# Designing a Nanobody Around the Lysine Turn of a Lipoyl Domain

Lys42 is the landmark of this site. It sits in an exposed turn of a bacterial lipoyl domain-containing protein, and in this family the lysine in that turn classically carries the lipoyl group. Around it the target offers two kinds of surface: an acidic one, with Asp8, Asp12, Glu37, Glu39 and Glu46, and a greasy one, with Leu9, Val45 and Phe47.

Target sequence: MDVTVHGDLLGDEEEAELTAWLVADGTAVESGQPIAELETGKASVEFTAPAAGTLSILVGAGEVVAADTVVARLA

The binder is a nanobody, a single antibody domain that reads its target mainly through three loops, CDR1 to CDR3. Its residues are numbered straight along the chain, not by an antibody scheme.

Starting nanobody: QVQLVESGGGSVQAGGSLRLSCAASGSTLRDYTIGWFRQAPGKEREGVAALRLNDGIRYYANSVKGRFTVSLDNAKNTVYLQMNSLKPEDTALYYCAAKSSRLKIKMDEEDFDYWGQGTQVTVSA

Folding the sequences together gives this model.
């Protein structure tokens, strides 16, 4: 299952910085668990796992991401 | 129809903490984003924090990041705003508001359909 930064998380912004992963790569997570932090010019958004599974990180902290970017996978 | 009632406001000295409550009735919160707005005298109302209940997405304005946190007590149908390390500039009337969770996680007050009457927070130097 892909973990995607959907555009509704960006508000009116086209991009955000993925500033932190709140869980380690390879960690089992639960649905709704906070897993990463995005930052725009005016706000911070903590987004959550869409399902339970083992998280495989694809995009590192510090990277700029746009809407519909796949940032991790769940298995 | 959702009804929202804020509580927990008061006076505290700088560096102190308060916890605001937003109790909801009339509908299940899962369908909503609950946001906290504040308005200081002579200023426009601004969004400070929100919780989208269907998926747990949290929003924090840069001015409060690291100091304020939002949480849910599902049994009480209540969203909390924990305010730590309070500053005099946090002095404001604080409102909770609700919008559909189908809308974007942004704090445009025009998107919020239901509003509480507000609770005053006063932070002394």
């Amino acid at each position: 299952m892909d973990v995607t930064v959907h555009g509704d998380l960006l508000g009116d912004e086209e991009e955000a910085e993925l500033t932190a992963w709140l869980v380690a790569d390879g960690t089992a997570v639960e649905s709704g668990q906070p897993i990463a932090e995005l930052e725009t010019g005016k706000a911070s958004v903590e987004f959550t796992a869409p399902a339970a599974g083992t998280l495989s990180i694809l995009v590192g902290a510090g990277e700029v991401v746009a809407a519909d970017t796949v940032v991790a996978r769940l298995a | 129809q959702v009804q929202l009632v804020e509580s927990g406001g008061g006076s505290v000295q700088a560096g102190g903490s308060l916890r605001l409550s937003c109790a909801a009735s009339g509908s299940t919160l899962r369908d909503y984003t609950i946001g906290w707005f504040r308005q200081a005298p002579g200023k426009e109302r601004e969004g400070v924090a929100a919780l989208r209940l269907n998926d747990g997405i949290r929003y924090y304005a840069n001015s409060v990041k690291g100091r304020f946190t939002v949480s849910l007590d599902n049994a009480k149908n209540t969203v909390y705003l924990q305010m730590n390390s309070l500053k005099p500039e946090d002095t404001a009337l604080y409102y909770c508001a609700a919008k559909s969770s189908r809308l974007k996680i942004k704090m445009d007050e025009e998107d919020f359909d239901y509003w509480g009457q507000g609770t005053q927070v006063t932070v002394s130097a």

In the starting model, CDR2 and CDR3 share the work, and framework residues Tyr60, Asn62 and Lys65 hold the edge near the lysine turn. The structures, and the direction of every change in binding, are computed; no measurement has confirmed them.

Each round mutates the running best and asks whether the result is more likely to bind. Try to guess before reading on.

## Round 1: G56A/I57R

Two CDR2 neighbors change together: Gly56 becomes alanine and Ile57 becomes arginine. Does the loop gain from a longer, charged side chain?

Prediction: much less likely to bind, by the model, so the start remains the running best. Ile57 had rested against the target's Leu9 and Phe47, while Gly56 only skimmed Glu46 and Thr48. With both mutations, the model no longer places the nanobody with confidence. A charged arginine probably suits that greasy patch poorly, though the pair was not separated.

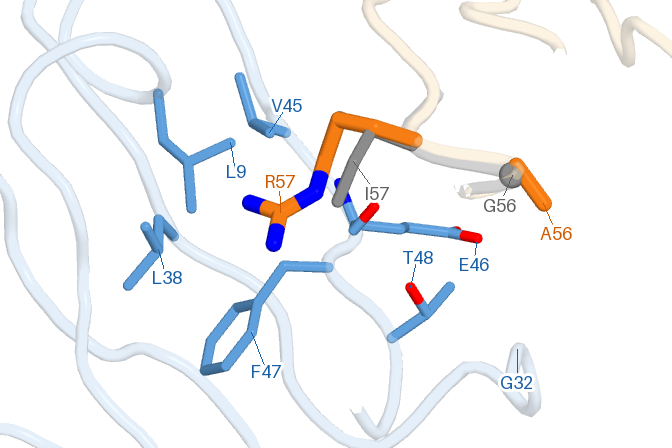
G56A/I57R laid onto the earlier design's pose, near target residues Leu9, Phe47 and Thr48, with old side chains gray, new ones orange and the target's blue. In every panel, a dashed line is a polar contact in that particular model; the text goes by what most predictions agree on, which may be fewer bonds.

## Round 2: Y59H

Tyr59, late in CDR2, becomes histidine, a smaller and more polar ring. Is one ring as good as another here?

Prediction: the mutant scores far below the running best, which stays unchanged. Tyr59 had covered the target's Ala43, next door to Lys42. With histidine, no trustworthy placement emerges. The smaller ring may cover Ala43 less well, but without a reliable pose that is only an inference.

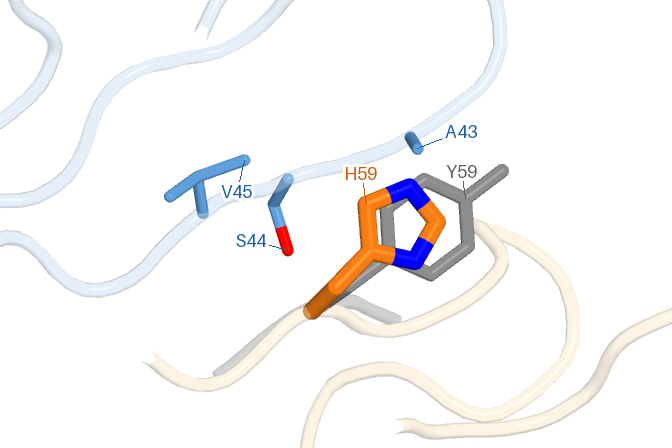
Y59H beside target residues Ala43, Ser44 and Val45.

## Round 3: I105L

Ile105 in CDR3 becomes leucine, which has the same atoms in a different branching. Can so small a mutation matter?

Prediction: much more likely to bind, by the model, and I105L is carried forward. Residue 105 keeps its backbone-to-backbone hydrogen bond with the target's Asp8 and its contact with Leu9, and the leucine also reaches Val45. That extra greasy contact probably helps. The side-chain hydrogen bond from the binder's Lys104 to the backbone of Gly11 disappears, evidently at a tolerable cost.

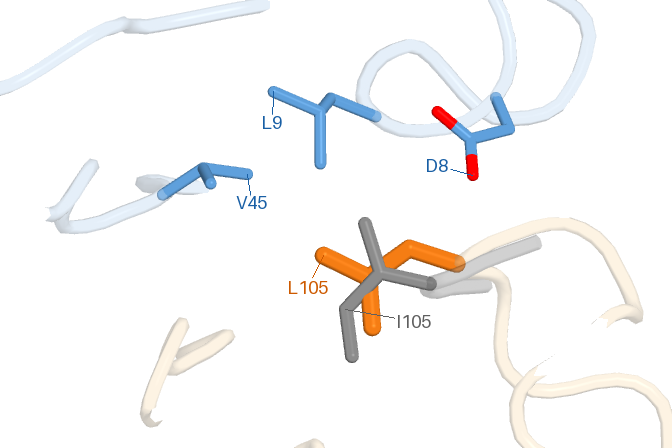
I105L beside target residues Asp8, Leu9 and Val45.

## Round 4: K104Y

Next to the new leucine, Lys104 becomes tyrosine, trading a positive charge for an aromatic ring. Is that a fair exchange?

Prediction: no, this one scores far below the running best and is dropped. Lys104 had lain against the target's Asp8 and Gly11; Tyr104 keeps only Asp8. Elsewhere, the binder's Asn62 picks up Ala43, which does not rescue the design. The likely loss is a positive charge in an acidic neighborhood.

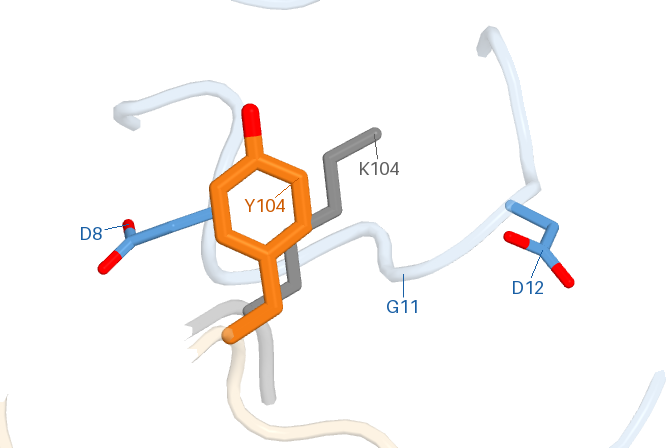
K104Y beside target residues Asp8, Gly11 and Asp12.

## Round 5: K104E

The same lysine now becomes glutamate, reversing its charge. What does the site make of a negative side chain?

Prediction: binding is much less likely in the model, and the running best stands. Glu104 still touches Asp8 but loses Gly11, and the neighboring Lys106 no longer lies against Asp12. Placing an acid near the target's own acids probably invites repulsion.

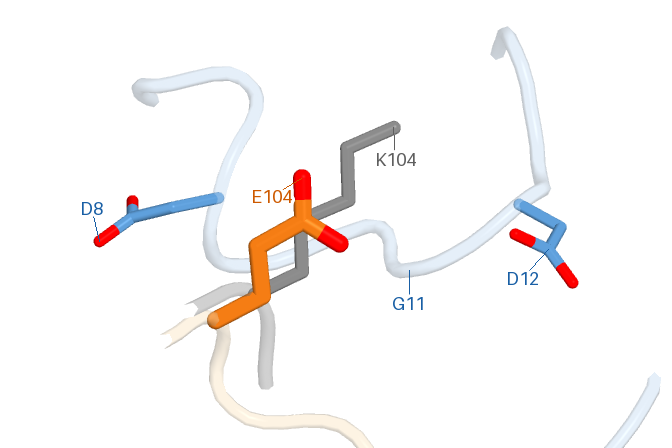
K104E beside target residues Asp8, Gly11 and Asp12.

## Round 6: R58K/R102D

Arg58 in CDR2 becomes lysine, keeping its positive charge, while Arg102 in CDR3 becomes aspartate, reversing its own. What does the pair do?

Prediction: more likely to bind, by the model, a plain gain rather than a large one. Both mutations are carried forward. Residue 58 keeps its backbone pairing with the target's Glu46, and the lysine side chain adds a salt bridge and closer contact there. Residue 102 has no steady target contact before or after. Lys58 offers the visible explanation, but the two were never tested apart.

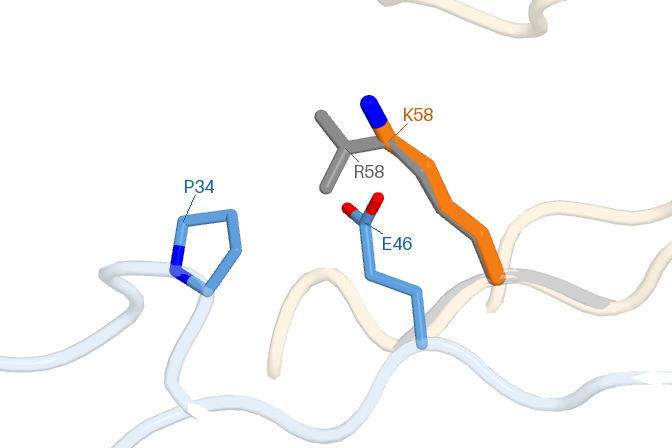
R58K beside target residues Pro34 and Glu46.

## Round 7: R52L

Arg52 in CDR2 becomes leucine, so charge gives way to grease. Could a hydrophobic side chain do the job?

Prediction: the mutant falls far below the running best and is not kept. Arg52 had formed a salt bridge with the target's Asp8; Leu52 finds no steady partner. The salt bridge between Lys58 and Glu46 goes too. Losing the charge that answered Asp8 is the likeliest reason.

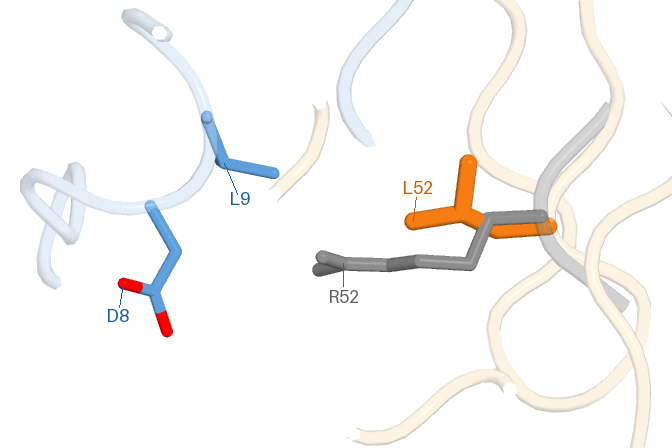
R52L beside target residues Asp8 and Leu9.

## Round 8: R52F/K104Y

Two positive residues, one in CDR2 and one in CDR3, both become aromatic. Can rings replace charges?

Prediction: much less likely to bind in the model, leaving the running best as it was. Arg52 had its salt bridge with Asp8, and Lys104 by now had one with Asp12 as well as contact with Asp8 and Gly11. Neither replacement is placed reliably. Removing two positive charges from an acidic area probably hurts, though this round cannot divide the blame.

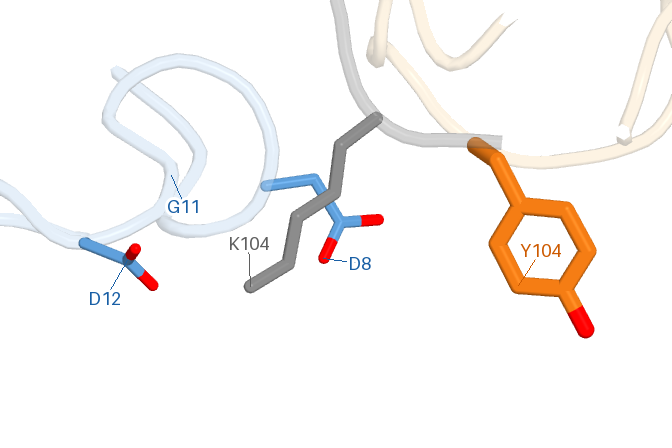
K104Y, from the R52F/K104Y pair, beside target residues Asp8, Gly11 and Asp12.

## Round 9: Y59W/L105I

Tyr59 becomes tryptophan, a bigger ring, and Leu105 returns to isoleucine. Does the larger aromatic pay its way?

Prediction: the pair scores far below the running best, so neither mutation is kept. Trp59 still covers Ala43. Ile105 keeps Leu9 but loses Val45 and the backbone hydrogen bond with Asp8. The shrunken contact at 105 probably contributes; the part played by tryptophan is unresolved.

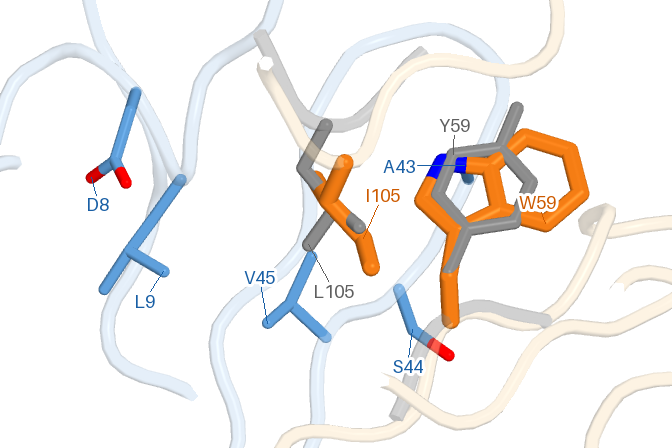
Y59W/L105I beside target residues Asp8, Leu9, Ala43 and Val45.

## Round 10: K104H/L105V

In CDR3, Lys104 becomes histidine and Leu105 becomes the shorter valine. Is a trimmed-down pair enough?

Prediction: much less likely to bind, by the model, and the running best holds. Lys104's salt bridge with Asp12 and its contact with Gly11 vanish, leaving His104 only grazing Asp8. Val105 touches Leu9 but loses Val45 and the backbone bond to Asp8. Weaker charge and smaller size are both plausible causes.

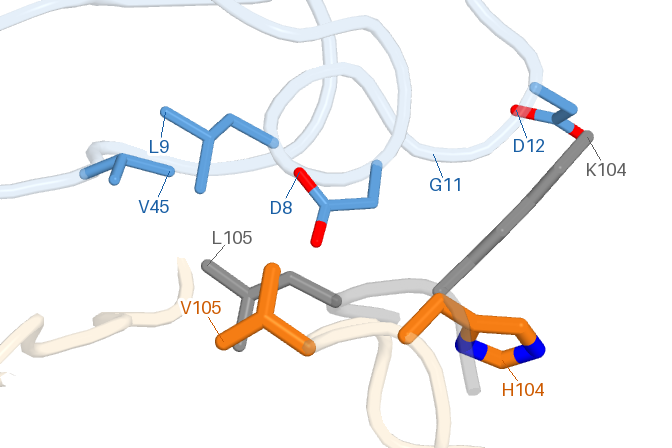
K104H/L105V beside target residues Asp8, Leu9, Gly11, Asp12 and Val45.

## Round 11: R52H/I57Q

Two CDR2 residues change: Arg52 to histidine and Ile57 to glutamine. Will more modest polar groups serve?

Prediction: far below the running best, which is retained. Arg52 had paired with Asp8, while Ile57 lay against Leu9, Phe47 and Thr48. The model finds no dependable pose for the double mutant. Glutamine is probably too polar for the greasy patch, and histidine a weaker partner for an acid, but the two effects are mixed.

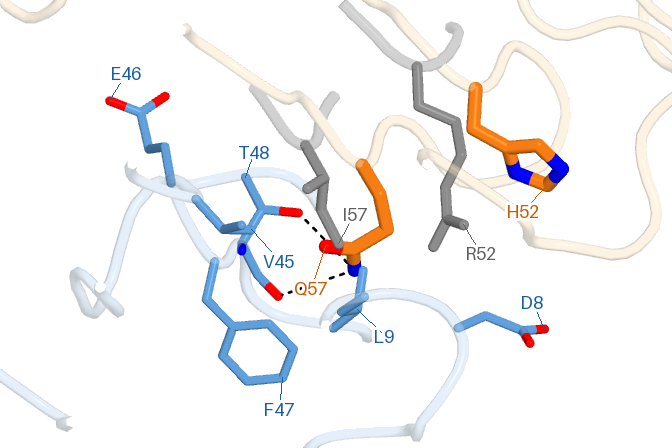
R52H/I57Q beside target residues Asp8, Leu9, Phe47 and Thr48.

## Round 12: G56D/I57L

Gly56 becomes aspartate, and Ile57 becomes leucine, the very swap made at position 105. Does it transfer to CDR2?

Prediction: this pair is much less likely to bind in the model and goes no further. Gly56 had just brushed Thr48, and Ile57 had its contacts with Leu9, Phe47 and Thr48; neither new residue settles into a reliable position. An added negative charge near an acidic target may hurt, but the leucine's share cannot be read from this round.

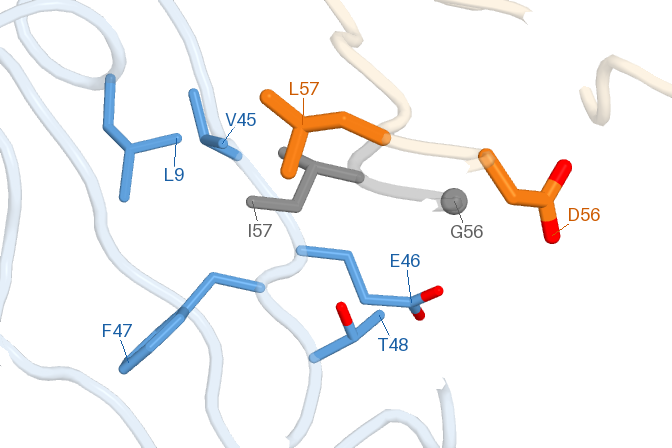
G56D/I57L beside target residues Leu9, Glu46, Phe47 and Thr48.

## Round 13: T28G/G56L

Thr28 in CDR1 becomes glycine, and Gly56 in CDR2 becomes leucine. What follows from losing one side chain and gaining another?

Prediction: the design scores above the running best, a plain improvement, and both mutations are carried forward. Residue 28 has no steady target contact either way. Leu56 adds a light touch on Gly32 to the one on Thr48. Such faint contacts hardly explain the gain, and the pair was not split.

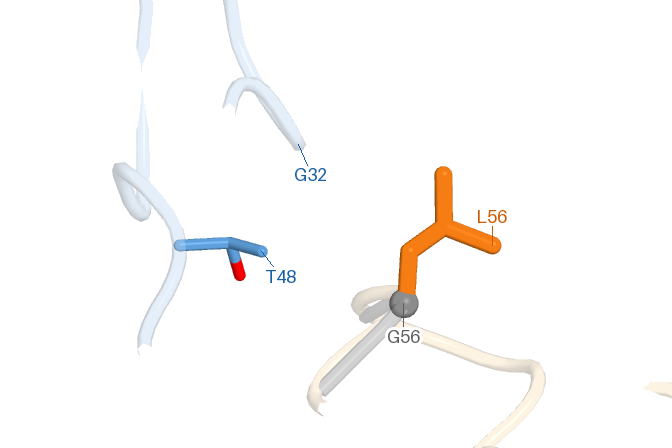
G56L beside target residues Gly32 and Thr48.

## Round 14: R52P

Arg52 becomes proline, which is uncharged and rigid. Can CDR2 absorb it?

Prediction: much less likely to bind, by the model, so Arg52 stays. Its salt bridge with Asp8 is gone, and no firm pose replaces it. Loss of the positive charge is again a sufficient, though inferred, reason.

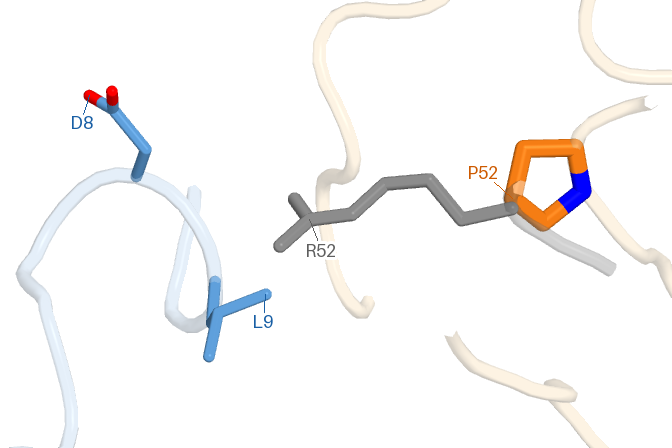
R52P beside target residues Asp8 and Leu9.

## Round 15: L56I/I57L

Leu56 becomes isoleucine while Ile57 becomes leucine, so the neighbors trade identities. Does the order matter?

Prediction: it seems to, because the swap scores far below the running best and is discarded. Ile56 loses its light touch on Gly32. Leu57 keeps Leu9 and gains Val45, but gives up Phe47 and Thr48. Lys104 even regains its hydrogen bond to the backbone of Gly11. The lost contacts may matter, yet they look modest beside so large a drop.

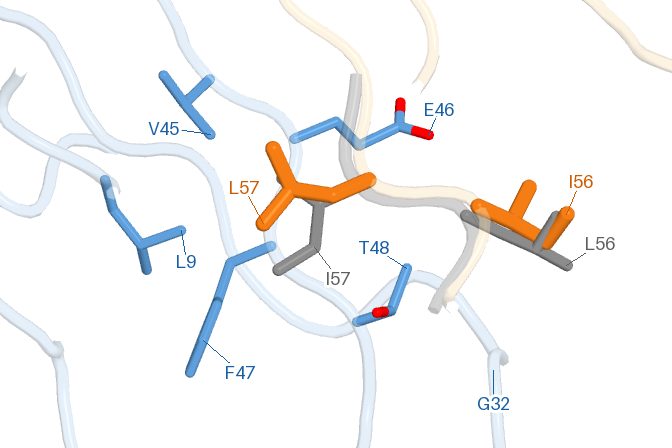
L56I/I57L beside target residues Leu9, Gly32, Val45, Phe47 and Thr48.

## Round 16: D55Q/L105F

Asp55 in CDR2 becomes glutamine, and Leu105 becomes phenylalanine. Would a ring fill the greasy spot better?

Prediction: less likely to bind in the model, by a plain margin, so the running best survives. Yet the listed contacts all persist: residue 55 still uses its backbone to hydrogen-bond Thr48, and Phe105 still meets Asp8, Leu9 and Val45. The contacts do not explain the result.

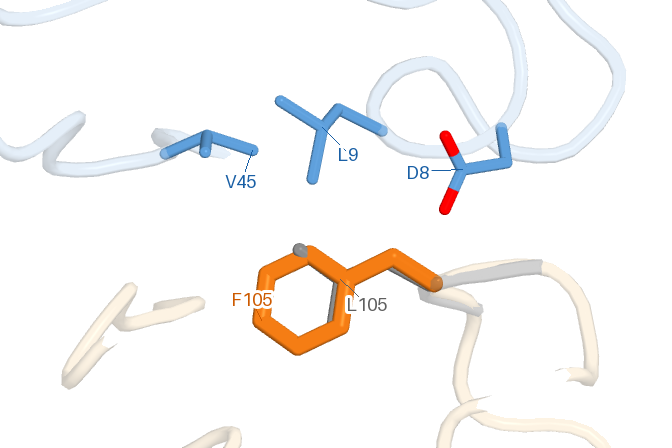
L105F beside target residues Asp8, Leu9 and Val45.

## Round 17: R52K/L105Y

Arg52 becomes lysine, keeping its charge, and Leu105 becomes tyrosine. Is charge alone sufficient at 52?

Prediction: the pair lands far below the running best and is rejected. Lys52 makes no steady contact with Asp8. Tyr105 keeps the backbone bond there but loses Leu9 and Val45, while Tyr59 shifts from Ala43 to Val45. Tyrosine's polar group may sit badly in the greasy spot; how much lysine costs remains open.

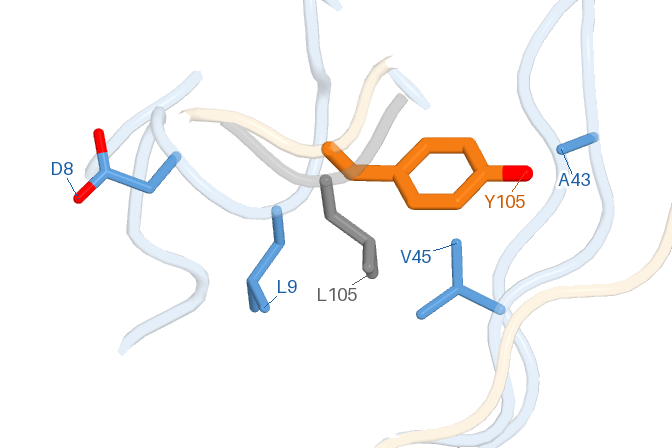
L105Y beside target residues Asp8, Leu9, Ala43 and Val45.

## Round 18: S101A/K106R

In CDR3, Ser101 becomes alanine and Lys106 becomes arginine, one positive residue for another. Does the design notice?

Prediction: hardly, as it scores level with the running best, which is left unchanged. Residue 101 has no steady target contact in either version. Arg106 keeps the salt bridge with Asp12 but gives up the closer contact with Gly11 and Asp12. Retaining the charge probably accounts for the tolerance.

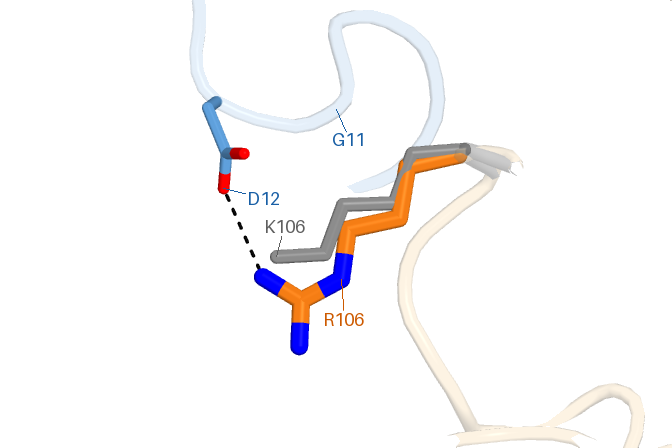
K106R beside target residues Gly11 and Asp12.

## The final design

The best design overall is the one from round 13, carrying T28G, G56L, R58K, R102D and I105L. By the model, it is much more likely to bind than the start.

Final nanobody: QVQLVESGGGSVQAGGSLRLSCAASGSGLRDYTIGWFRQAPGKEREGVAALRLNDLIKYYANSVKGRFTVSLDNAKNTVYLQMNSLKPEDTALYYCAAKSSDLKLKMDEEDFDYWGQGTQVTVSA

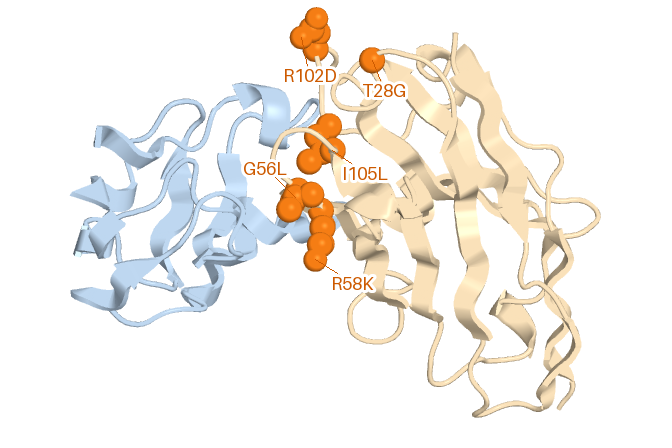
The whole final complex, target pale blue and nanobody pale orange, with the side chains that differ from the start as orange spheres.

## What this target wants from a binder

The predictions favor positive charge facing the acids. Position 52 wants arginine for Asp8: leucine and proline each fail alone, and phenylalanine, histidine and lysine fail in company. Position 104 wants lysine, since tyrosine and glutamate each fail alone. At 106, lysine and arginine look interchangeable, while lysine at 58 is promising for Glu46, though credit is shared with R102D.

Between the charges, the greasy patch wants a close fit. Leucine at 105, touching Leu9 and Val45, is the clearest single gain; isoleucine, valine, phenylalanine and tyrosine all came in losing pairs. Isoleucine at 57 also looks worth keeping, although every replacement there arrived with a partner. Tyrosine at 59 suits Ala43 better than histidine, with tryptophan unsettled. Leucine at 56 is favored only as part of a pair.

Near the lysine turn, Tyr60, Asn62 and Lys65 hold the target's Ser44, Gly41, Lys42 and Glu39 in the final model. They were never mutated, so their importance is inferred from contacts alone.

What to avoid, then, is stripping positive charge from 52 or 104, adding acids that face the target's acids, and putting polar or charged groups against Leu9 and Phe47. The predictions also advise against trusting contact lists too far: phenylalanine at 105 kept every listed contact, and its design still slipped.